The target is a DUF1488 domain-containing protein from Caballeronia.

Target sequence: MNATNSVEPTIVGGGLAVAFELVAAGRVVKCTVSRESLQHYFWLQPDADDARVLKIFNDGRQRIVAVAERKARRLAATSIHLEAVDFQR

Starting binder, a 76-residue minibinder: MSAREKREAEIERKAEEIFSKLKKENPGEDFEELAEIYKQNAIGMAEDNPDVEIDKIIGAFAEWYLELVEYLRENQ

Predicted starting complex, target first:
């Protein structure tokens, strides 16, 4: 991963999602994961502030990236959005 | 030790116990590196969620690790 660039996760969608990037097959994939996914699968409290959301995202980052990579490969896409259903299996 | 420090020590102990076993069961430099990463993330998540049972969080990360290992073995 290119650690010197803008790869930090950010809050988007008015607080309803976290944007992040991953590299798959030499390509950057632009990703988002819904706040609802973090609540359902990563124990995020519904009233968490933005700093808390990002902290929980980083705690679960490896799982989130793995799910994102598989969805991006399945859809052959360079831009994907993760919802709670994507974390089932 | 404070209650917080006792819980943090218990998290680290349980995470080390489970992920050490997973490393032995899944040998290989890449798989062992992933196990260490998943262990550290599990520790962080458990510390960040003091109201959630430690075993529930560590167990979830262990399952996610094994799922990834299975995927990588099938898609090398």
């Amino acid at each position: 991963m290119n650690a010197t660039n803008s790869v930090e996760p950010t809050i988007v969608g008015g607080g309803l999602a976290v944007a992040f990037e991953l590299v798959a097959a030499g390509r950057v994939v632009k990703c988002t994961v819904s706040r609802e996914s973090l609540q359902h699968y990563f124990w995020l409290q519904p009233d968490a502030d933005d700093a808390r959301v990002l902290k929980i995202f980083n705690d679960g980052r490896q799982r989130i990236v793995a799910v994102a990579e598989r969805k991006a490969r399945r859809l052959a896409a360079t831009s994907i959005h993760l919802e709670a259903v994507d974390f089932q299996r | 030790m404070s209650a917080r420090e006792k819980r943090e020590a218990e998290i680290e102990r349980k995470a080390e116990e489970i992920f050490s076993k997973l490393k032995k069961e899944n040998p290989g430099e890449d798989f062992e590196e992933l196990a260490e990463i998943y262990k550290q993330n599990a520790i962080g998540m458990a510390e960040d969620n003091p109201d959630v049972e430690i075993d529930k969080i560590i167990g979830a990360f262990a399952e996610w690790y094994l799922e990834l290992v299975e995927y990588l073995r099938e898609n090398q």

Every structure and outcome described here was predicted by computer, and binding was never measured.

Trial 1 made E67D, which ranked far higher than the starting design. Glu67, in the binder's third helix, had formed salt bridges with the target's Arg63 and Arg70. Aspartate kept these and also paired with and lay against the target's Arg89, so the shorter side chain may have placed its charge better among the arginines. This design became the baseline.

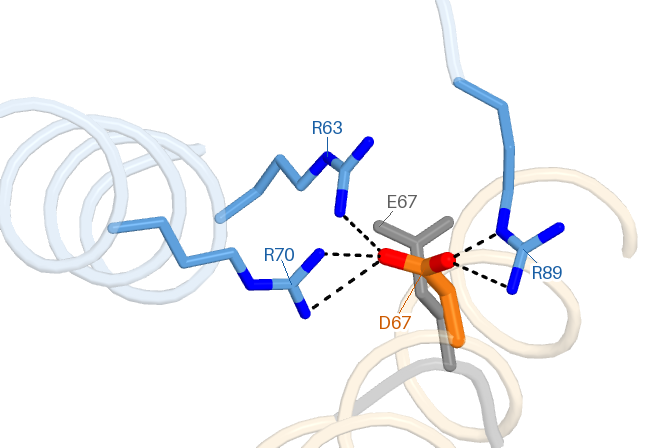
E67D with target Arg63, Arg70 and Arg89, showing the old side chain in gray, the new one in orange and target residues in blue. Here and below, any dashes link polar atoms that lie close in one sampled model; the text follows the consensus of the predictions, so the two can differ.

Trial 2 combined D67P and L68V and ranked far lower than the baseline, with no reliable binding pose. Proline removed the charge facing the target's arginines and probably disrupted the third helix. The binder's Leu68 had only grazed target Ala66 and Arg70, but the two mutations could not be judged separately.

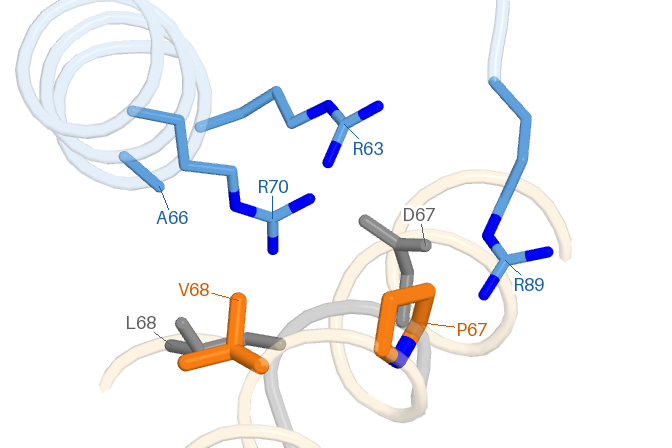
D67P and L68V, overlaid on the earlier pose, with target Arg63, Ala66, Arg70 and Arg89.

In trial 3, M45K ranked far lower, and the binder could not be placed with confidence. Met45, in its second helix, had nestled against the target's Phe42, Trp43, Ile56 and Asp59. Lysine is similarly long and flexible, but its charged tip was probably unwelcome in this largely hydrophobic site.

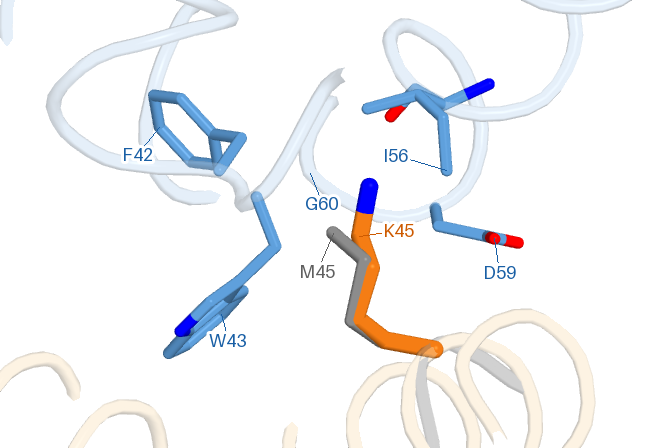
M45K, overlaid on the earlier pose, with target Phe42, Trp43, Ile56 and Asp59.

Trial 4 tried M45I, which also ranked far lower and left the pose uncertain. Hydrophobicity alone was evidently not enough. Isoleucine is shorter and branches near the backbone, so it may have lacked methionine's reach into the site beside target Phe42 and Trp43.

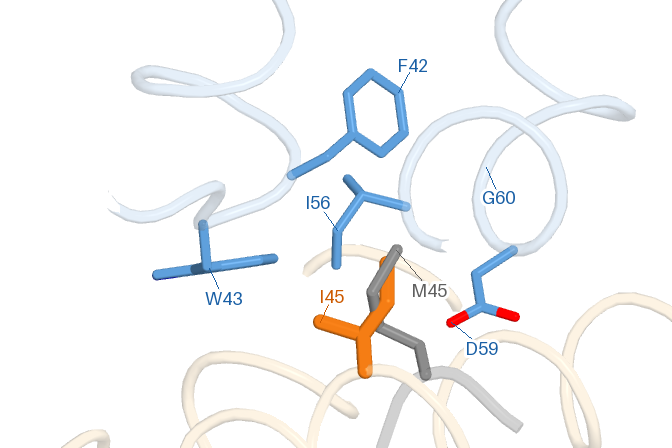
M45I with target Phe42, Trp43, Ile56 and Asp59.

A9E and D67E came together in trial 5, and the design ranked far below the baseline. Position 9, in the binder's first helix, had no consistent target contact with either side chain. Glu67 still paired with target Arg63 and Arg70 but lost Arg89. Since this reversed trial 1, D67E was the likelier cause, though A9E was not tested alone.

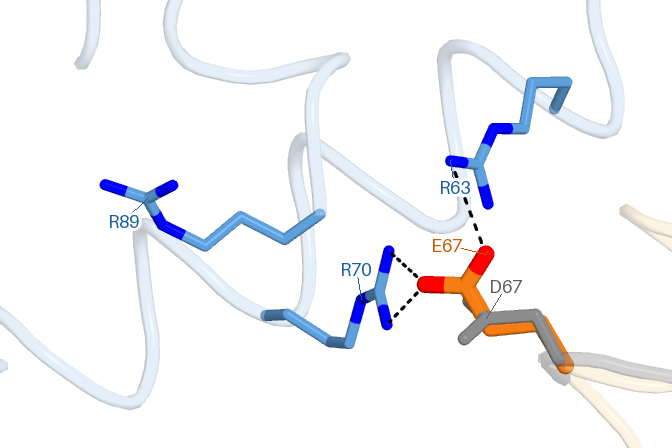
D67E with target Arg63, Arg70 and Arg89.

Trial 6 paired G44K with F61H and ranked far lower, yielding no dependable pose. Gly44, in the binder's second helix, had only brushed target Asp59, while Phe61, in the third, had lightly touched target Trp43 and Asp59. Lysine may have crowded the interface, or the more polar histidine may have loosened the packing.

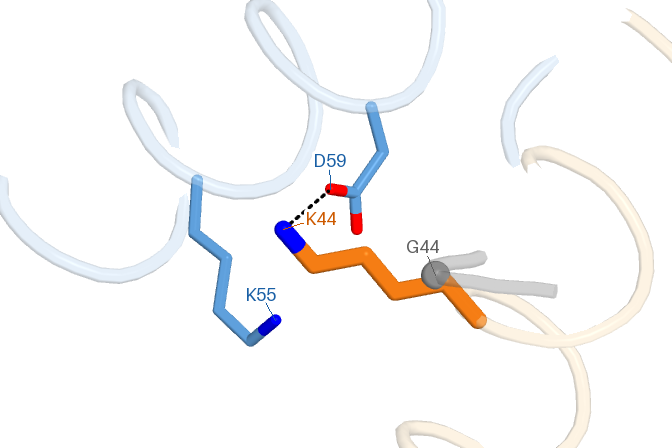
G44K with target Lys55 and Asp59.

With I57Y, trial 7 ranked far lower, and the binder's position became uncertain. Ile57, in its third helix, had rested against the target's Trp43. A bulky tyrosine with a polar hydroxyl probably did not fit the space beside that ring.

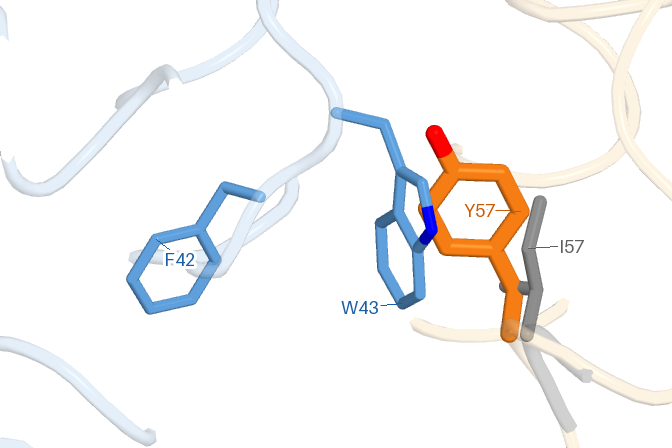
I57Y, overlaid on the earlier pose, with target Phe42 and Trp43.

Trial 8 introduced G44S and K56E and ranked higher. The binder's Ser44, like the glycine before it, made only slight contact with target Asp59. In the third helix, Lys56 had skimmed target Trp43, whereas Glu56 hydrogen-bonded to it, as a carboxylate can with an indole NH. The binder's Asp67 stopped packing against target Arg89. The new hydrogen bond was a plausible source of the gain, but neither mutation was isolated, and both entered the baseline.

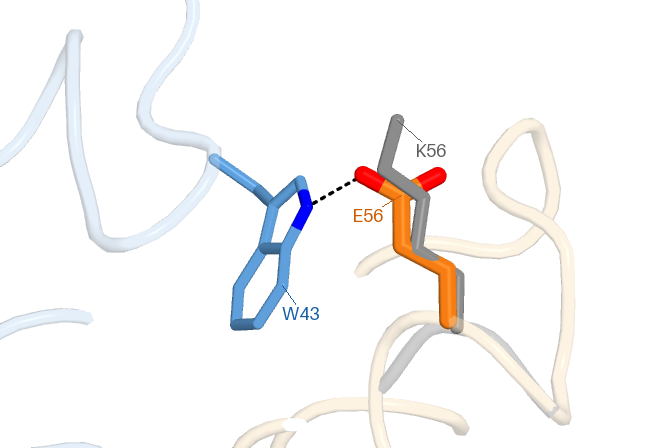
K56E with target Trp43.

I57V, in trial 9, ranked about level with the new baseline and was not kept. Valine leaned on the target's Trp43 just as isoleucine had. Taken with the tyrosine result, this suggested that the position suited a compact aliphatic side chain.

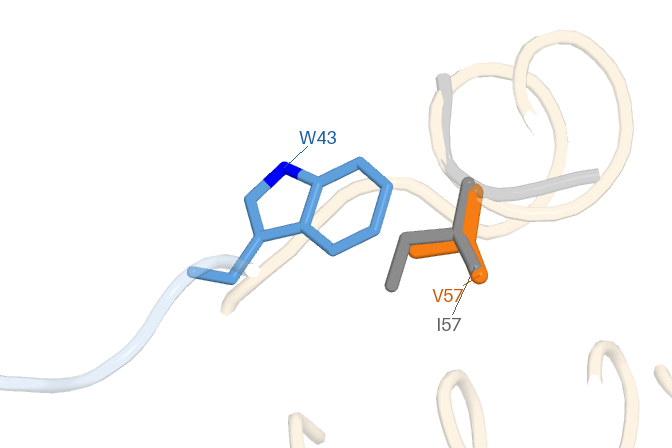
I57V with target Trp43.

Trial 10 made F61D, which ranked far lower and gave no trustworthy pose. In this baseline the binder's Phe61 packed against target Trp43. Aspartate took away that aromatic surface and would have put a negative charge near target Asp59, and either effect could have been costly.

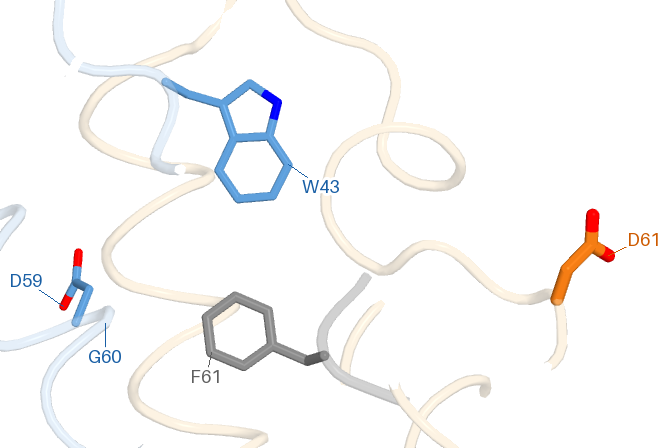
F61D, overlaid on the earlier pose, with target Trp43, Asp59 and Gly60.

Trial 11 combined L34Y with M45K and ranked far lower, again without a settled pose. Leu34, in the binder's second helix, had made no lasting contact with the target. Replacing Met45 with lysine had been enough for such a drop in trial 3, so little could be learned about Tyr34.

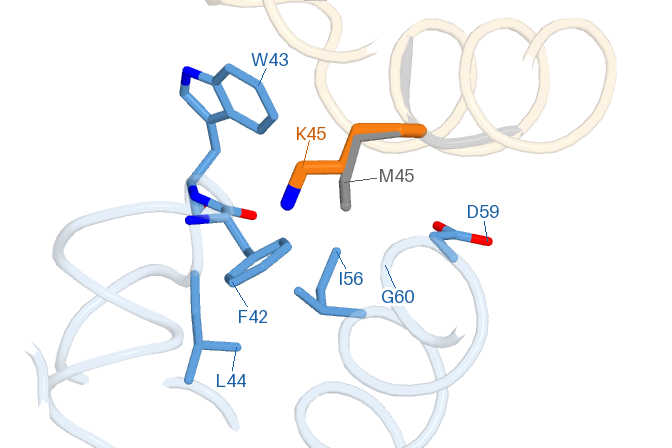
M45K, overlaid on the earlier pose, with target Phe42, Trp43, Leu44, Ile56 and Asp59.

In trial 12, V52I left the ranking essentially unchanged and was not carried forward. Val52 sat in the loop between the binder's second and third helices, against target Trp43. Isoleucine made the same contact, and its extra methyl group brought no apparent benefit.

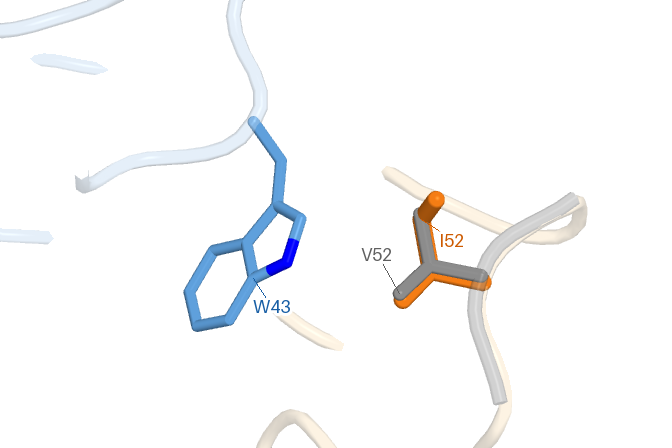
V52I with target Trp43.

Trial 13 brought in N41D and L68I, which together ranked about the same as the baseline. Asn41, in the binder's second helix, had been in marginal contact with target Asn58, Asp59 and Gln62. Asp41 packed against Asp59, although their like charges may have offset any benefit. The binder's Ile68 grazed target Ala66 and Arg70 much as leucine had. Neither mutation was retained.

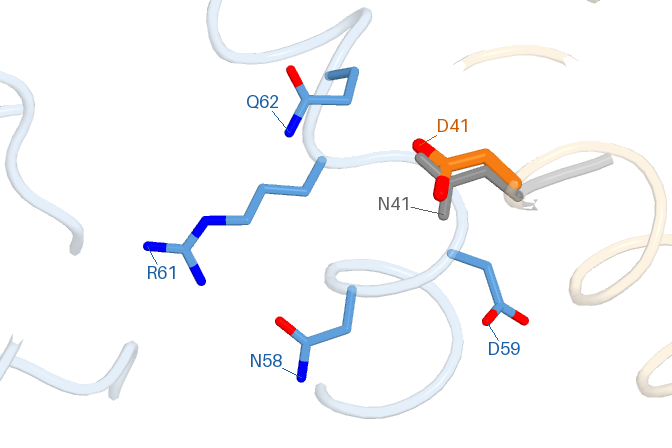
N41D with target Asn58, Asp59, Arg61 and Gln62.

L68D, in trial 14, ranked higher. Where leucine had hardly engaged the target, aspartate formed salt bridges with Arg63 and Arg70, joining the binder's Asp67 at this basic patch. The second helix also gained packing, with binder Leu34 against target Gln62, Tyr38 against target Arg63 and Asn41 against target Asp59. An acid seemed to complement the arginines better than a hydrophobic side chain, and the mutation joined the baseline.

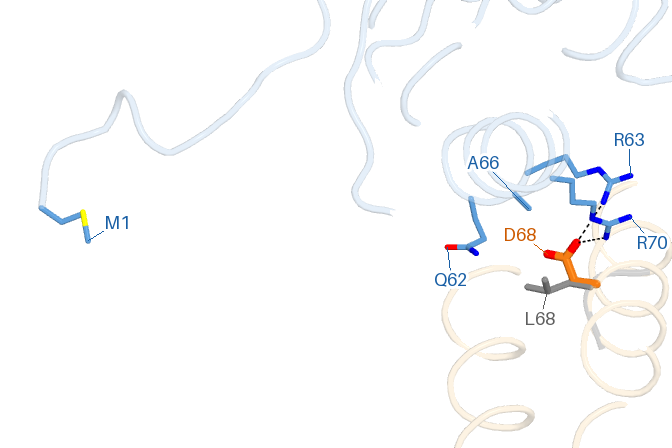
L68D with target Gln62, Arg63, Ala66 and Arg70.

Trial 15 applied M45K to this baseline and ranked far lower. This time contacts could be assigned: lysine hydrogen-bonded to the backbone of target Phe42 and lay against Trp43, but lost methionine's packing on Phe42, Ile56 and Asp59. The binder's Asn41 also lost its packing on target Asp59 and its hydrogen bond to the Gln62 backbone, and binder Asp48 lost its backbone hydrogen bond to target Arg52. The new polar contact apparently could not make up for the snug hydrophobic fit.

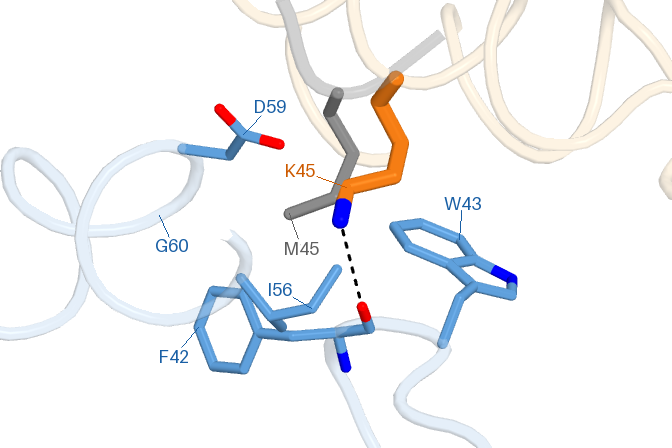
M45K with target Phe42, Trp43, Ile56 and Asp59.

Trial 16 made I37V, with no real change in rank, and the baseline stayed as it was. Both side chains packed against target Gln62 from the binder's second helix, so the smaller one appeared sufficient.

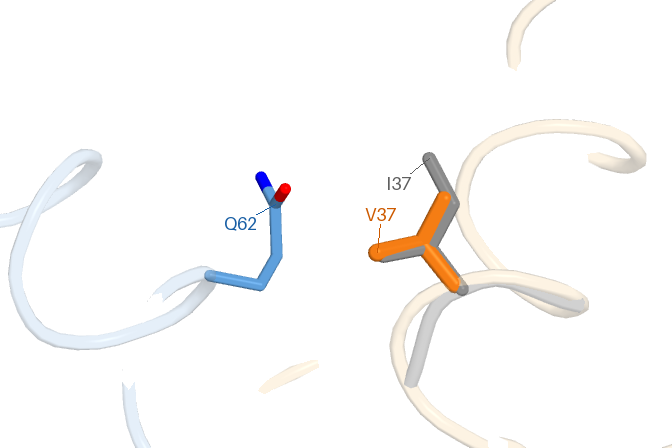
I37V with target Gln62.

In trial 17, E56P ranked on a par with the baseline and was not adopted. Proline gave up the hydrogen bond to target Trp43 and scarcely touched it, and the binder's Phe61 and Trp64 stopped packing on that residue too. The contacts did not explain why the rank held, and the result cast doubt on the hydrogen bond's importance in trial 8.

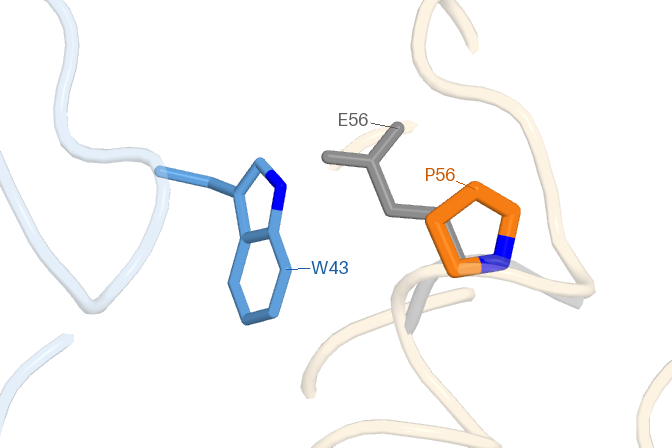
E56P with target Trp43.

The best design came from trial 14 and carried G44S, K56E, E67D and L68D. It ranked far higher than the starting design, and its interface was predicted with confidence.

Final binder: MSAREKREAEIERKAEEIFSKLKKENPGEDFEELAEIYKQNAISMAEDNPDVEIDEIIGAFAEWYLDDVEYLRENQ

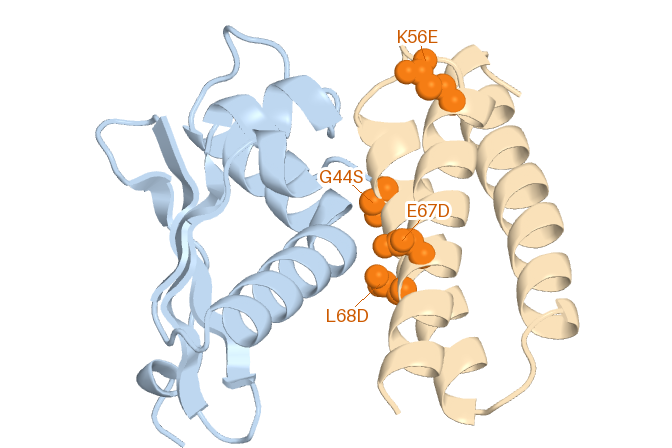
The final complex, with the target in pale blue, the binder in pale orange and side chains that differ from the start as orange spheres.

The predictions favored a binder that covered the target's hydrophobic patch around Phe42, Trp43 and Ile56. Binder position 45 needed a long, flexible, nonpolar side chain, and neither lysine nor isoleucine could replace methionine. Binder Val52, Ile57, Ala60, Phe61 and Trp64 surrounded target Trp43. Valine and isoleucine were interchangeable at 52 and 57, while tyrosine at 57 and aspartate at 61 were substitutions to avoid.

The predictions also favored short acidic side chains facing target Arg63 and Arg70. Aspartate outranked glutamate at binder position 67 and leucine at 68, and the variant with proline at 67 fared poorly. Around these two patches, binder Leu34, Ile37, Tyr38 and Asn41 lined the target surface near Gln62, Asp48 and Asn49 met target Arg52 and Lys55, and Tyr71 lay against target Arg70. Binder position 37 accepted valine and 56 accepted proline, while a small residue at 44 remained the cautious choice.